# Replacements in a minibinder directed at a Streptomyces NUDIX hydrolase

The surface that the binder covered on this Streptomyces NUDIX hydrolase was made of strands and loops, with tryptophan and proline side chains lying among arginines and acidic residues. All structures and binding outcomes described here were computational estimates, and none was measured.

Target sequence: MPDRRREGPGGLTSVPADPAHGPEQPFVGSPRTTRYRLRLGAWGIWVELTASASVGAGVPVTGERVADGVWLDVSPVLAHPPSDRRGKRLTAGEAAWLRRGLALAGPALAARGPCAHTLVTVDRVLFPEADFQPEGLAAALLRWAEEEFGLAPHPVRAHFDRGANRYVFRWPAGQGRLTRP

Starting binder sequence: QGPDGRITPAQRAALEAKLAYSRRWQRRVARDTAALRRRGGGSPADRQEARELRFMKNVYAETERLVLQELAQ

The 73-residue binder had two helices. Helix 1 met target W43, R85 and the loop from E129 to D131, while helix 2 lay across target R39, A42, W46 and P128. Each mutant was made from and compared with the current lead, initially the starting design.

## K to Y at position 18, T to Y at 63 and V to Y at 67

The predicted effect of these three tyrosines on binding was detrimental. Binder K18 had formed a salt bridge with target D131, T63 had hydrogen-bonded to the same aspartate, and V67 had rested against target A42. The mutant could not be placed reliably, and no single replacement could be blamed.

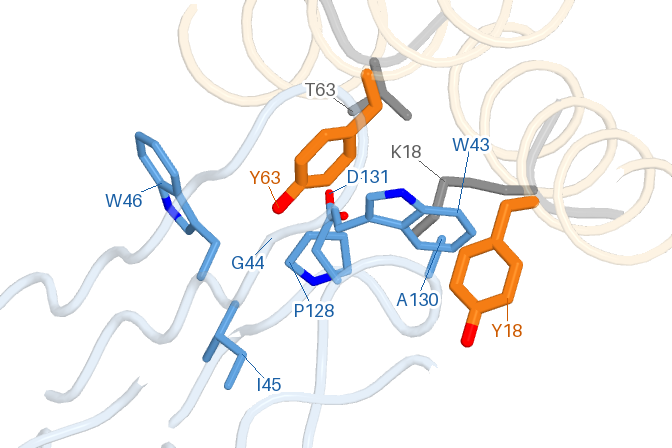
Tyrosines 18 and 63 are overlaid on the earlier pose near target W43 and D131, with old side chains gray, new ones orange and target residues blue. These views use one predicted model apiece and draw its polar contacts as dashes; the text follows the consensus of the predictions, so the two can differ.

## Q to R at position 1, Q to K at 11 and L to K at 15

With these basic replacements, modelled binding got worse. Binder Q1 and Q11 had contacted target R162, and L15 had leaned on target W43. Repulsion by the arginine was plausible, although the mutant's position was too uncertain to tell.

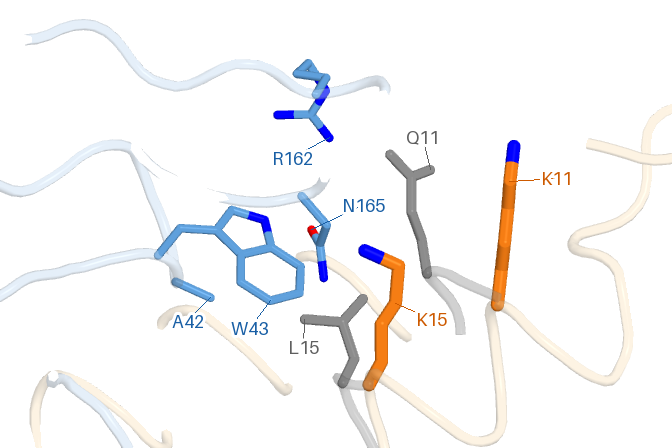
Lysines 11 and 15 are overlaid on the earlier pose near target W43 and R162.

## W to L at position 25 and E to W at 62

After these replacements, the binder was predicted to hold the target far more tightly, and this mutant became the current lead. In helix 1, L25 gave up a hydrogen bond to target E129 but packed against E129 and A130. In helix 2, W62 exchanged salt bridges to target R37 and R39 for packing against R39 and W46, a reasonable setting for a flat aromatic ring. The binder also shifted, and neither replacement could be credited alone.

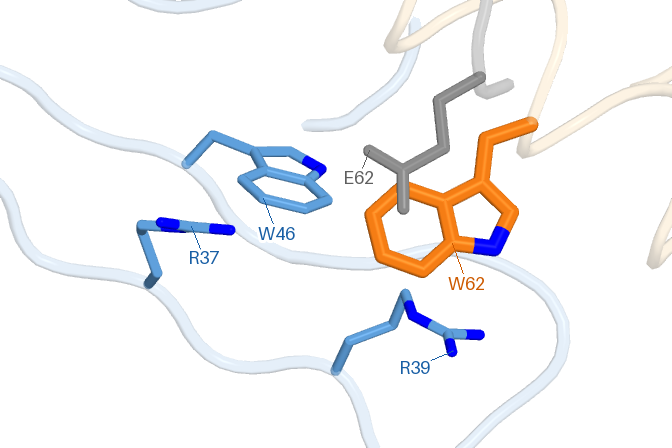
E to W at position 62 is shown with target R37, R39 and W46.

## L to M at position 25 and W to Q at 62

Where these replacements were made, computed affinity fell sharply. Binder M25 found no stable partner, Q62 only grazed target R39, and the pose moved. The loss suggested that packing at one or both positions mattered.

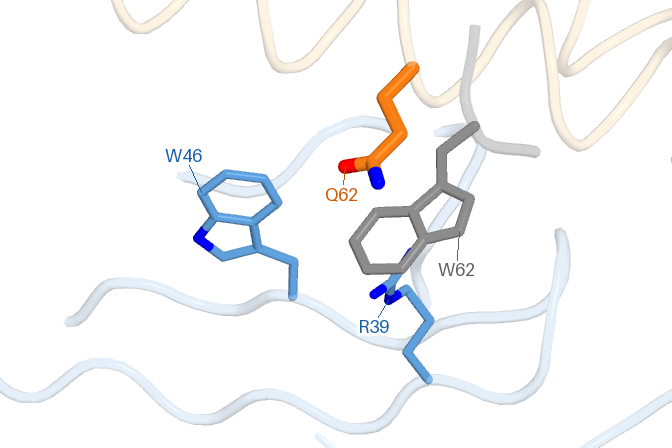
W to Q at position 62 is shown with target R39 and W46.

## K to M at position 18

The methionine mutant lost much of its predicted affinity. Binder K18 had lain against target W43 and donated a hydrogen bond to the A130 backbone. Methionine lacks the amino group for that bond, a possible explanation, though no dependable pose emerged.

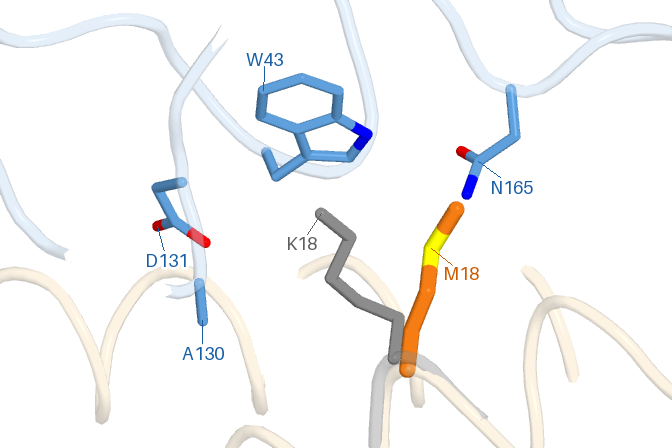
Methionine 18 is overlaid on the earlier pose near target W43, A130 and D131.

## G to Q at position 5 and T to R at 63

For this mutant, the expected strength of binding shrank greatly. The backbone of binder G5, in a loop, had hydrogen-bonded to target R162, and T63 had fitted against target W43 and D131. Arginine may have been too large there, but the new contacts could not be established.

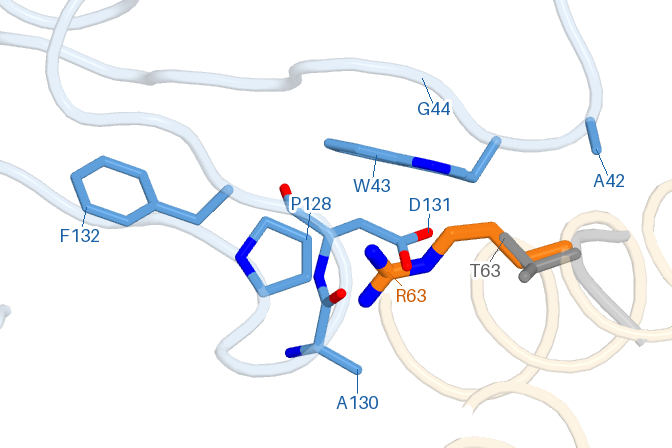
Arginine 63 is overlaid on the earlier pose near target W43 and D131.

## I to E at position 7, A to Y at 14 and K to F at 18

The computed effect of these replacements was strongly detrimental. Binder I7 and A14 had only brushed target R162 and N165, respectively. Phenylalanine could not supply K18's hydrogen bond to target A130, but with three changes and no trustworthy pose, the cause remained open.

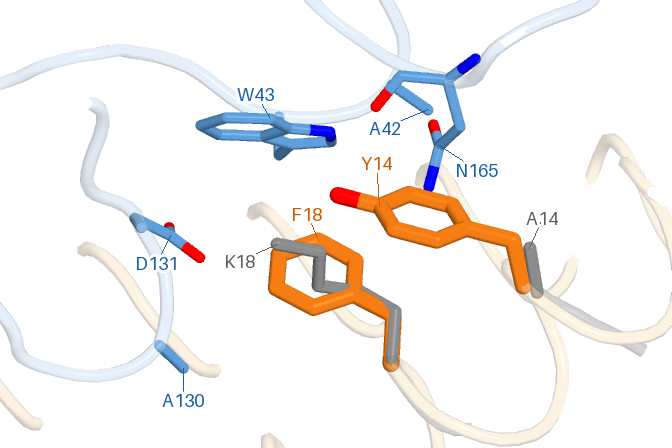
Phenylalanine 18 and tyrosine 14 are overlaid on the earlier pose near target W43, A130 and N165.

## S to V at position 22, M to L at 56 and T to D at 63

With these replacements, predicted binding got much better, and all three were carried forward. Binder V22 lightly touched target A130, where serine had made no lasting contact. L56 retained methionine's packing against target P128, but not against L126 or F127. D63 traded threonine's hydrogen bond to target D131 for a salt bridge with target R39. That bridge may have outweighed the like charge of nearby D131, although its contribution was not isolated.

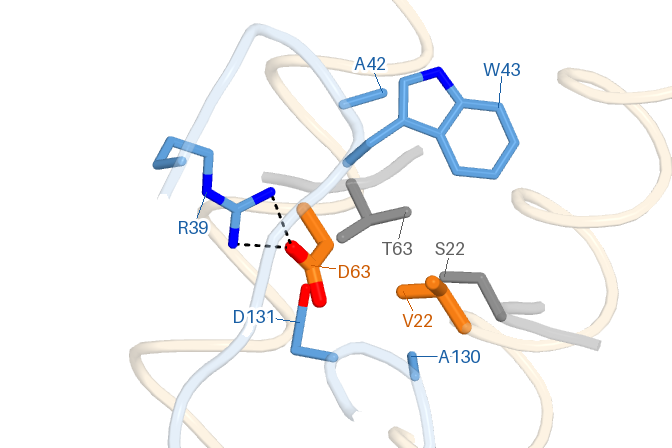
T to D at position 63 and S to V at 22 are shown with target R39, A130 and D131.

## D to R at position 63

After this charge reversal, the binder was expected to hold on far more loosely than the current lead. Its placement was unresolved, but arginine presumably turned the attraction to target R39 into repulsion while adding bulk.

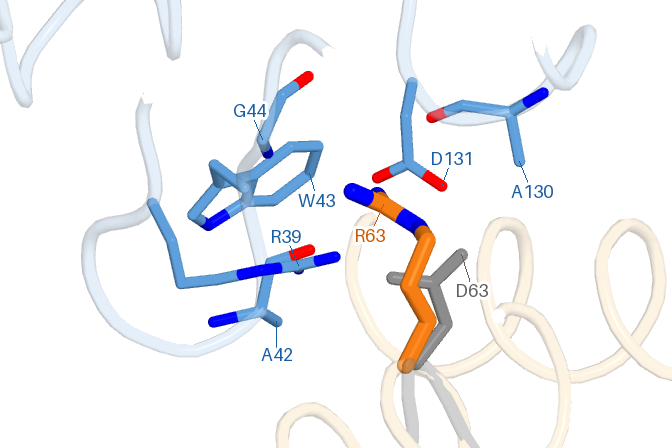
Arginine 63 is overlaid on the earlier pose near target R39, W43 and D131.

## K to G at position 18

Where glycine replaced this lysine, modelled affinity slipped. Binder K18 had hydrogen-bonded to the backbones of target A42 and A130, paired with D131 and packed against W43. Glycine kept only a faint contact with W43, so the missing interactions probably accounted for the decline.

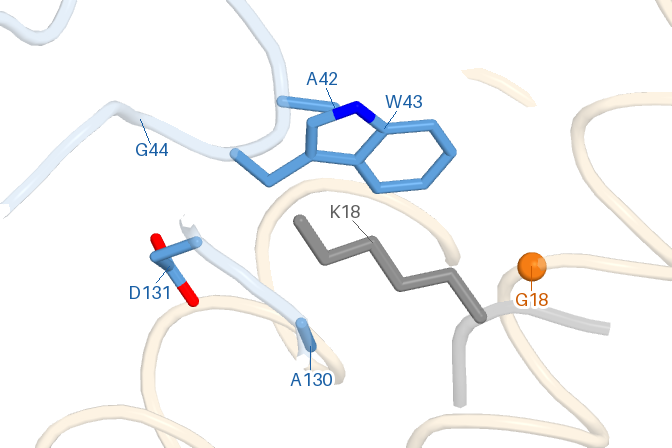
K to G at position 18 is shown with target A42, W43, A130 and D131.

## K to M at position 18, alongside V22, L56 and D63

In this background, the methionine mutant again lost a great deal of predicted affinity. Binder M18 packed against target W43 and A130 without lysine's polar bonds, suggesting that packing alone was insufficient. The contacts did not explain why it fared worse than glycine.

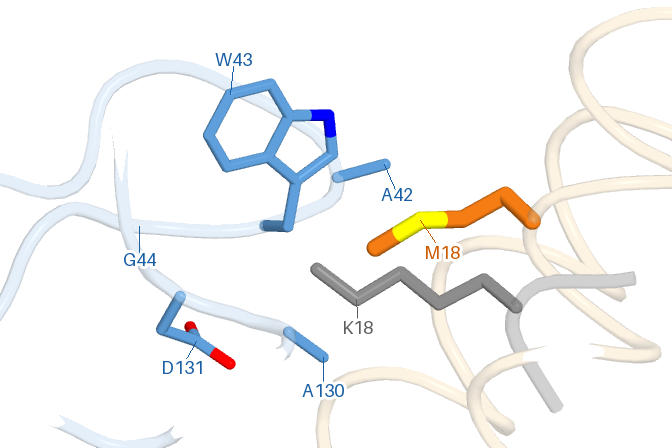
K to M at position 18 is shown with target W43, A130 and D131.

## E to W at position 52

For the tryptophan mutant, the computed strength of binding grew, and it became the current lead. In helix 2, E52 had rested against target R86 and L126, whereas W52 spread over target L126, F127 and P128. A broad ring probably suited this nonpolar stretch better than a carboxylate did.

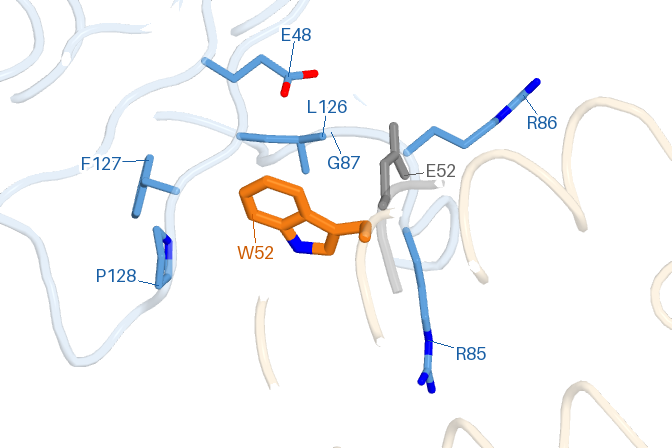
E to W at position 52 is shown with target R86, L126, F127 and P128.

## A to L at position 45

The predicted effect of this replacement was about neutral, and it was not retained. Binder L45, in helix 2, lay against target R86, which alanine had scarcely reached, but the added contact brought no evident benefit.

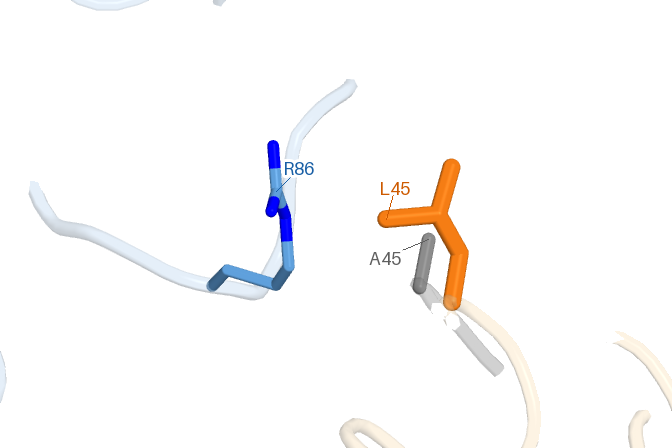
A to L at position 45 is shown with target R86.

## A to G at position 14, Y to R at 60 and L to Y at 66

With these replacements, modelled binding got much worse. Binder Y60 had covered target P128 and A130 and hydrogen-bonded to the E129 backbone, while R60 instead formed a salt bridge with target D131. Y66 kept leucine's contact with target A42 but not R39, and G14 lost a marginal contact with target N165. Reduced packing and glycine's tendency to loosen a helix could both have contributed.

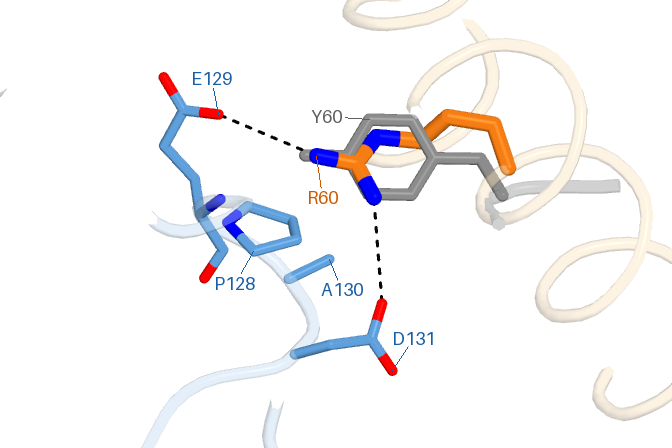
Y to R at position 60 is shown with target P128, E129, A130 and D131.

## D to E at position 32 and D to K at 63

After these replacements, the binder was predicted to grip the target more loosely than the current lead. Binder E32, in helix 1, preserved the salt bridge to target R85. K63 paired with target D131 but gave up R39 and W43, which made it the likelier, though unproven, cause.

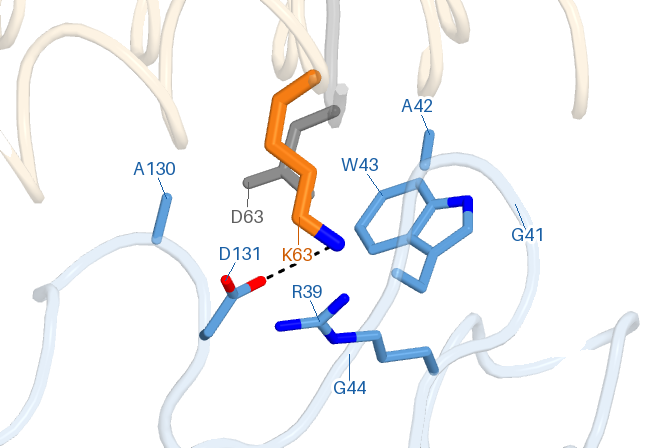
D to K at position 63 is shown with target R39, W43 and D131.

## Final design and target preferences

The best design combined W to L at position 25, E to W at 62, S to V at 22, M to L at 56, T to D at 63 and E to W at 52. Its interface was modelled with confidence, and its predicted binding was far better than that of the starting design.

Final binder sequence: QGPDGRITPAQRAALEAKLAYVRRLQRRVARDTAALRRRGGGSPADRQEARWLRFLKNVYAWDERLVLQELAQ

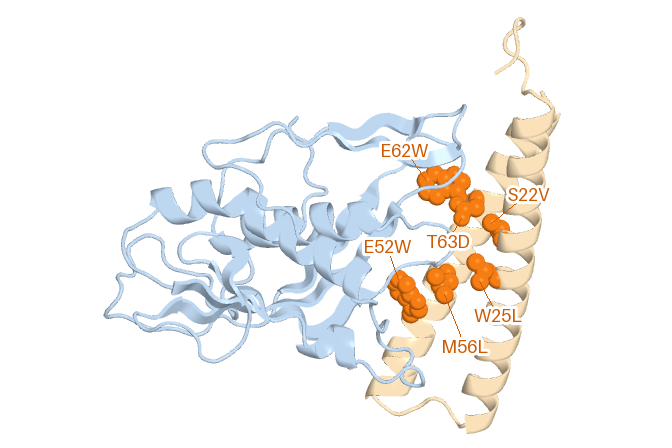
The whole final complex is shown with the target pale blue, the binder pale orange and side chains that differ from the start as orange spheres.

The predictions favored nonpolar and aromatic side chains over target L126 to A130, supplied by binder W52 together with L25, F55, L56 and Y60. Beside target R39, they favored a large ring at binder position 62 and a short acidic side chain at 63, although both arrived with other replacements. At binder position 18, they favored lysine, which could lie against target W43 while hydrogen-bonding to the A130 backbone.

The predictions argued against glycine or methionine at position 18 and arginine at 63. Evidence from combined replacements also discouraged aromatic residues at 18, lysine or tyrosine at 63, and exchanging the rings at 60 and 62 for flexible polar side chains.